Student: The target is a threonine transporter from Pseudomonadaceae, possibly just one domain of it.

Target sequence: MNLPVEIFNGPIEVGTRIALILANIENIELNLDQLAFLDYVLIYSKEFNGVANVHPPLPNHFAEIIKRRETLPATLAYFISKGIITTSIGRDGIKYKATDKAIYYTSALKSSYYKKLIQNLSWIENNLDALFEEQKSLFTTRVRYR

Starting minibinder: MTLKEAIELFLEKIENAKSEEEIKEILREASEIISKENFNSKSPSDVYKIKKEVKDKFEPKNEYQKEGFEMLFDIFHDGVVAWIFLFN

Predicted starting complex, target first:
């Protein structure tokens, strides 16, 4: 029986998953809200009709997204300072994207945890527009359900 | 403490674990420690060298210990990778 090892949700772990998202979806640039949402979908992809959940169920999935969003700016600043993530600024505000160093860093990770995340990312990339439409309605549906 | 000494400590814990829940707690402890310390490792390959050295000595009593062995080395490997990219 394979049990996913729960990776700590500290800044390094969250930032590494964000780097993985940005490095593994071709030419993607995302704002803060999109990053927090896709990190949640990455971990709990089955809840969105994707491949598999990587973490055990939590009592309140919506509260977890809000909690991670609160610490995400500091995490991103650290990964920017290390040259892994970079930004662009436009009319829609700040967008984040991977650098070549993100590709190098994330490709060096070998654990089964990150391999499962990469499988989920293939599905996410193929369903990205539908996922962002669901994000727009998430507040109403998830708040009522949870 | 050296990288090998740290890994061997956790392997002993895995060999004495009596449940899947104990394995998960041991792996959580290992993940926490490697997030705070690199044990003077210079390369992720150091982890694989140690794995080869200890593989014949590790005799799992059940599937949970066998999986714990593999996951432990994945955790240490990825921890060393993170140190190289994030703390230098």
């Amino acid at each position: 029986m394979n049990l996913p090892v729960e990776i700590f949700n500290g800044p390094i772990e969250v930032g590494t998953r964000i780097a993985l998202i940005l490095a593994n979806i071709e030419n993607i640039e995302l704002n803060l809200d999109q990053l927090a949402f896709l990190d949640y979908v990455l971990i709990y992809s089955k809840e969105f009709n994707g491949v598999a959940n990587v973490h055990p169920p939590l009592p309140n999935h919506f509260a977890e997204i809000i909690k991670r969003r609160e610490t995400l700016p500091a995490t991103l600043a650290y990964f920017i300072s290390k040259g892994i993530i970079t930004t662009s600024i436009g009319r829609d505000g700040i967008k984040y994207k991977a650098t070549d160093k993100a590709i190098y860093y994330t490709s060096a990770l070998k654990s089964s945890y990150y391999k499962k995340l990469i499988q989920n990312l293939s599905w996410i990339e193929n369903n990205l527009d539908a996922l962002f439409e669901e994000q727009k309605s998430l507040f109403t549906t998830r708040v009522r359900y949870r | 403490m050296t990288l090998k000494e740290a890994i061997e400590l956790f392997l002993e814990k895995i060999e004495n674990a009596k449940s899947e829940e104990e394995i998960k707690e041991i792996l959580r402890e290992a993940s926490e420690i490697i997030s705070k310390e690199n044990f003077n490792s210079k390369s992720p390959s150091d982890v694989y060298k140690i794995k080869k050295e200890v593989k014949d000595k590790f005799e799992p009593k059940n599937e949970y210990q066998k999986e714990g062995f593999e996951m432990l080395f994945d955790i240490f490997h990825d921890g060393v990778v993170a140190w190289i990219f994030l703390f230098n």

Where is the site?

Tutor: The binder's fourth helix lies against target residues including Ile12, Tyr78, Phe79, Tyr104, Tyr105 and the Leu109 to Ser111 loop. All structures and binding effects here are computed and would need experiments to confirm them. Each step edits the template, the best binder so far.

Student: What does M71F+D74Y+H77V+L86Y do?

Tutor: It ranks far lower, with no reliable pose. In the template's fourth helix, Met71, Asp74 and His77 touch the target's Val5, Ser111 and Lys110 respectively, while Leu86 meets its Ile12, Tyr78 and Phe79. The new aromatic rings may crowd the interface, but no single edit can be blamed.

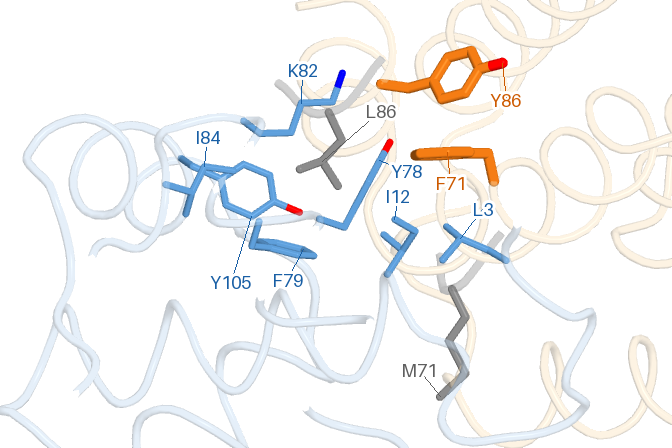
L86Y and M71F near target Leu3, Ile12, Tyr78 and Phe79, with old side chains gray, new ones orange and target residues blue. Here and below, any dashes link polar atoms that lie close in one sampled model; only those that persist from model to model count as bonds in the text.

Student: And E63H+D78E+F85D+L86A?

Tutor: Predicted affinity decreases sharply, and the placement becomes uncertain. Binder Glu63 has no steady contact, but Asp78 hydrogen-bonds to target Lys110 and Ser111, and Phe85 rests on target Lys101, Tyr104 and Tyr105. Lengthening the acid while removing hydrophobic bulk at 85 and 86 plausibly disturbs both regions.

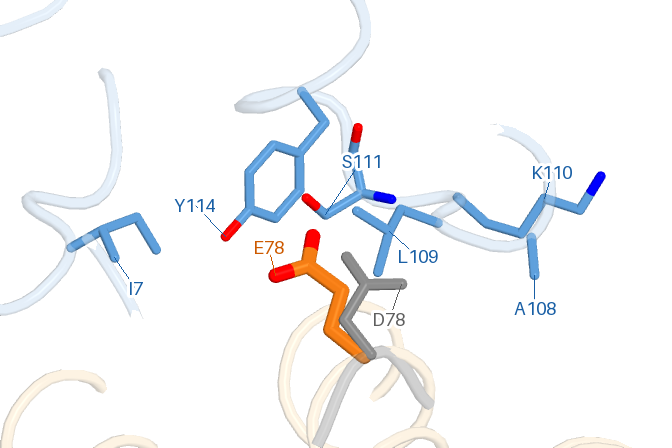
D78E, laid onto the template's pose, beside target Leu109, Lys110 and Ser111.

Student: What about F85I?

Tutor: The modelled interaction gets weaker. Isoleucine keeps the target's Tyr104 and Tyr105 but misses its Lys101, and binder Val81 loses target Leu109. A broad ring probably covers this surface better than a short, branched chain.

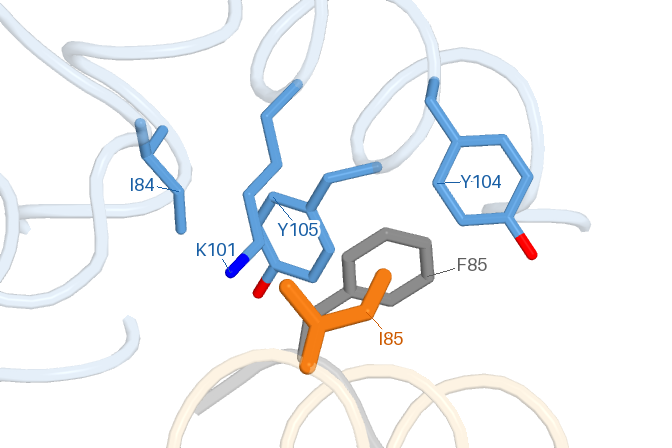
F85I with target Lys101, Tyr104 and Tyr105.

Student: How does D78A fare?

Tutor: It is predicted to bind more weakly. Alanine cannot make the aspartate's hydrogen bonds to the target's Lys110 backbone and Ser111, and only grazes its Tyr114. The binder shifts, and new contacts, including a hydrogen bond from its Asp74 to target Ser112, apparently fail to compensate.

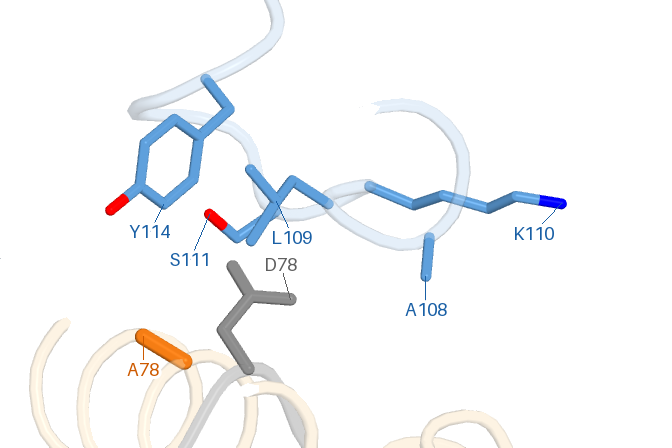
D78A beside target Lys110, Ser111 and Tyr114.

Student: What happens with E32Q?

Tutor: The ranking is essentially unchanged. Neither side chain at this second-helix position holds a steady target contact, so the charge seems unimportant here.

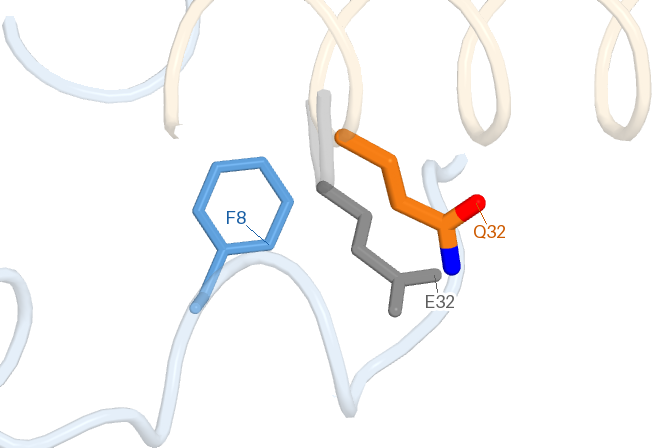
E32Q near target Phe8.

Student: And E20K+S31A+M71E+D74F?

Tutor: The design ranks much lower and finds no dependable pose. The template's Glu20 touches target Met1, and its Ser31 brushes target Phe8. The other edits put a charge where methionine meets target Val5 and a large ring where aspartate meets target Ser111. This step cannot separate their effects.

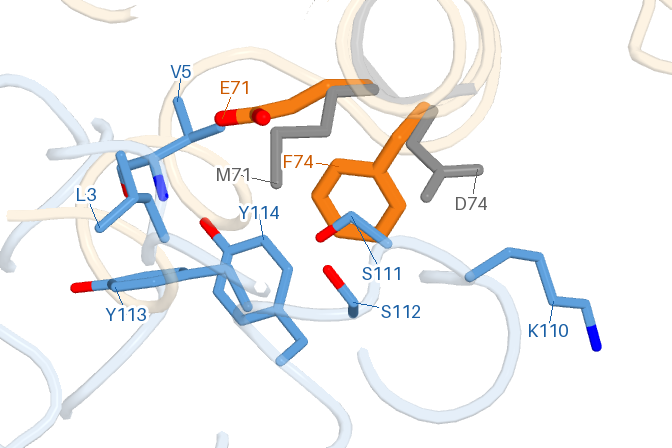
D74F and M71E, laid onto the template's pose, near target Val5, Ser111 and Ser112.

Student: What does A82P do?

Tutor: It is predicted to diminish binding greatly, leaving no credible pose. Binder Ala82 only skims target Tyr105, but it sits within the fourth helix. Proline lacks the backbone NH that a helix uses for hydrogen bonding, so it probably distorts this stretch.

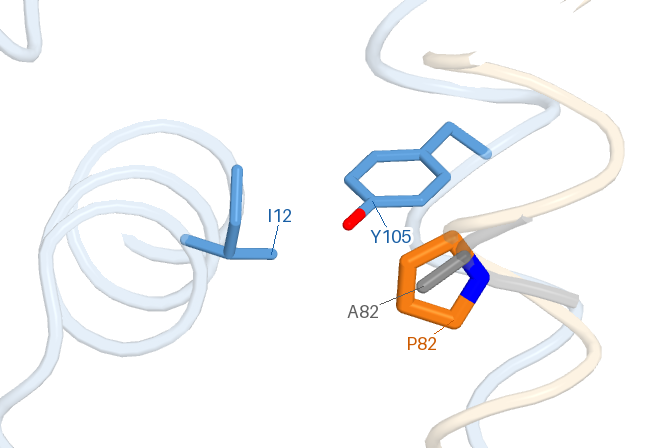
A82P near target Ile12 and Tyr105.

Student: What about M71E alone?

Tutor: Predicted affinity increases, and this becomes the template. Glutamate trades methionine's packing on target Val5 for hydrogen bonds to the backbone and side chain of target Ser112, which likely explains the gain. Binder Asp74 also picks up target Lys110, while Val81 loses target Leu109. A useful edit can therefore hide within a losing combination.

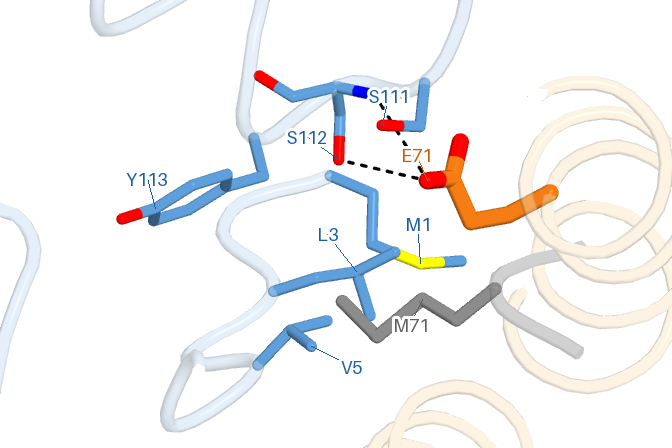
M71E with target Val5, Ser111 and Ser112.

Student: How does R28K fare?

Tutor: It ranks about level. This second-helix residue stays positive and merely exchanges a faint touch on target Phe8 for one on target Val5.

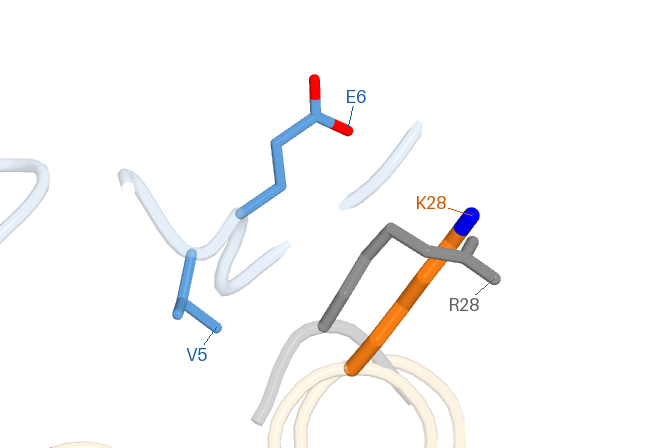
R28K near target Val5 and Glu6.

Student: And R28Q+E32D+S35T+L86N?

Tutor: The modelled interaction gets far weaker, with no trustworthy pose. Binder Arg28, Glu32 and Ser35 make marginal contact at most. Leu86, however, nestles against target Ile12, Phe79 and Ile84, with a backbone hydrogen bond to target Tyr78. Polar asparagine in that oily patch is the likeliest cause, though it is not tested alone.

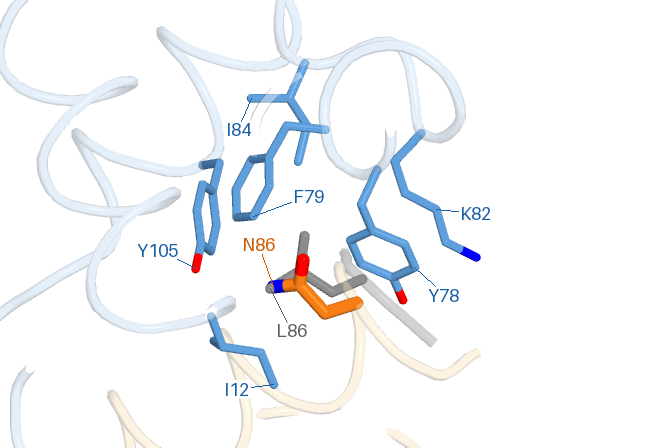
L86N among target Ile12, Tyr78, Phe79 and Ile84.

Student: What does Y64F do?

Tutor: Predicted affinity holds steady. Binder Tyr64 has no lasting target contact in this template, nor does phenylalanine, so the hydroxyl appears dispensable.

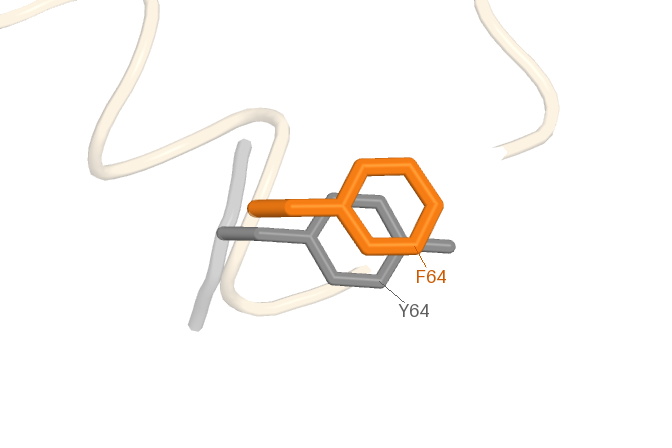
Y64F, with no target residue close enough to draw.

Student: What about A82V?

Tutor: It is predicted to boost binding and is carried forward. Like alanine in this template, valine lies against target Tyr105, and its extra methyl groups may fill the space better. Elsewhere, binder Val81 regains target Leu109, His77 hydrogen-bonds to the backbone of target Ala108, and Lys24 reaches target Leu3.

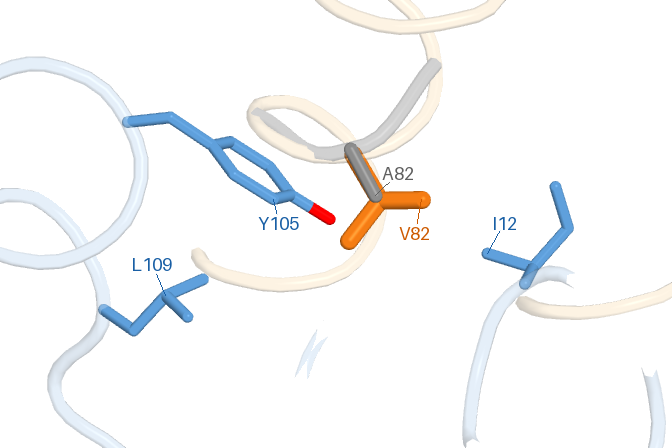
A82V with target Ile12, Tyr105 and Leu109.

Student: And K24E+N38R+D74N+H77W?

Tutor: This ranks higher and becomes the template. Binder Asn74 still touches target Lys110 and Ser111, and Trp77 keeps histidine's contact with Lys110 and its hydrogen bond to the target's Ala108 backbone. Binder Glu24 lets go of target Leu3, loop residue Arg38 now grazes target Ile12, and Leu86 adds target Ile84. These modest changes don't clearly explain the gain, so the credit stays with the group.

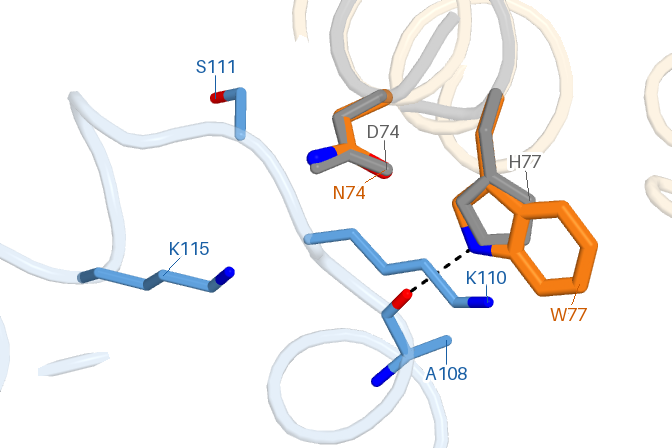
D74N and H77W beside target Ala108, Lys110 and Ser111.

Student: What happens with E20K alone?

Tutor: The modelled interaction stays much the same. Binder Glu20 has no steady contact by now, and lysine only brushes target Met1. With M71E favorable alone, suspicion for the earlier losing combination falls on D74F or S31A, although the template has changed since.

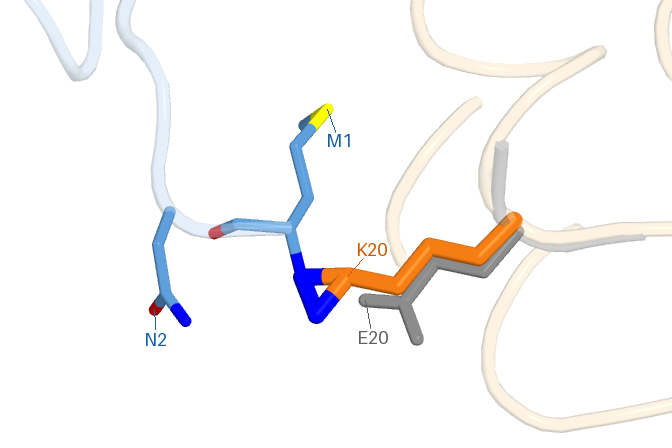
E20K near target Met1 and Asn2.

Student: How does D78N fare?

Tutor: Predicted affinity decreases steeply. Asparagine keeps hydrogen bonds to the target's Lys110 backbone and Ser111 side chain, but loses the one to the Ser111 backbone, along with packing on Ser111 and Tyr114. The pose also shifts. The loop probably needs a carboxylate, whose oxygens can both accept hydrogen bonds, whereas an amide replaces one with a donor and has no charge.

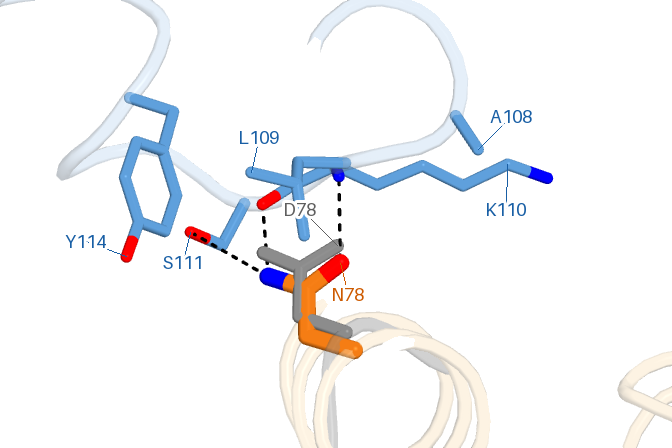
D78N beside target Lys110, Ser111 and Tyr114.

Student: And I75Q?

Tutor: The ranking hardly moves. Either side chain makes only glancing contact with target Ser111, which may be why hydrophobic and polar serve equally well.

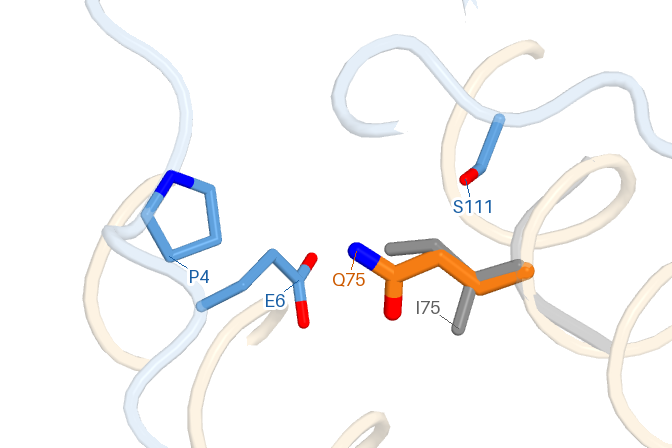
I75Q near target Pro4, Glu6 and Ser111.

Student: Which design is best overall?

Tutor: The one carrying K24E+N38R+M71E+D74N+H77W+A82V. It is predicted to bind far more tightly than the starting design, with a confidently modelled interface.

Its sequence: MTLKEAIELFLEKIENAKSEEEIEEILREASEIISKERFNSKSPSDVYKIKKEVKDKFEPKNEYQKEGFEELFNIFWDGVVVWIFLFN

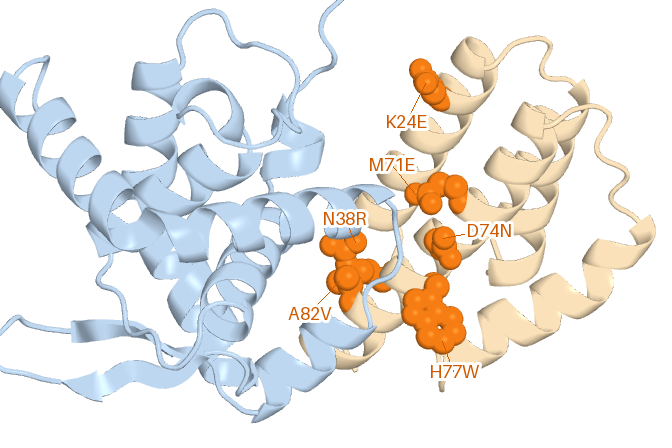
The final complex, with the target pale blue, the binder pale orange and side chains that differ from the start as orange spheres.

Student: So what does this target want from a binder?

Tutor: The predictions favor one helix with a polar region and a hydrophobic end. In the polar region, binder Asp78 bonds to target Lys110 and Ser111, and Glu71 to target Ser112. Asn74 and Trp77 fit alongside, though their individual value is unknown.

At the hydrophobic end, they favor binder Val81 and Val82 against target Tyr105, the ring of Phe85 across target Lys101, Tyr104 and Tyr105, and Leu86 and Phe87 by target Ile12, with Leu86 also meeting its Tyr78, Phe79 and Ile84.

They argue against alanine or asparagine at binder position 78, proline at 82 and isoleucine at 85. Replacing Leu86 or putting an aromatic ring at 74 also looks risky, though that evidence comes only from combined edits. The single edits at 20, 28, 32, 64 and 75, where contact is marginal, make little predicted difference.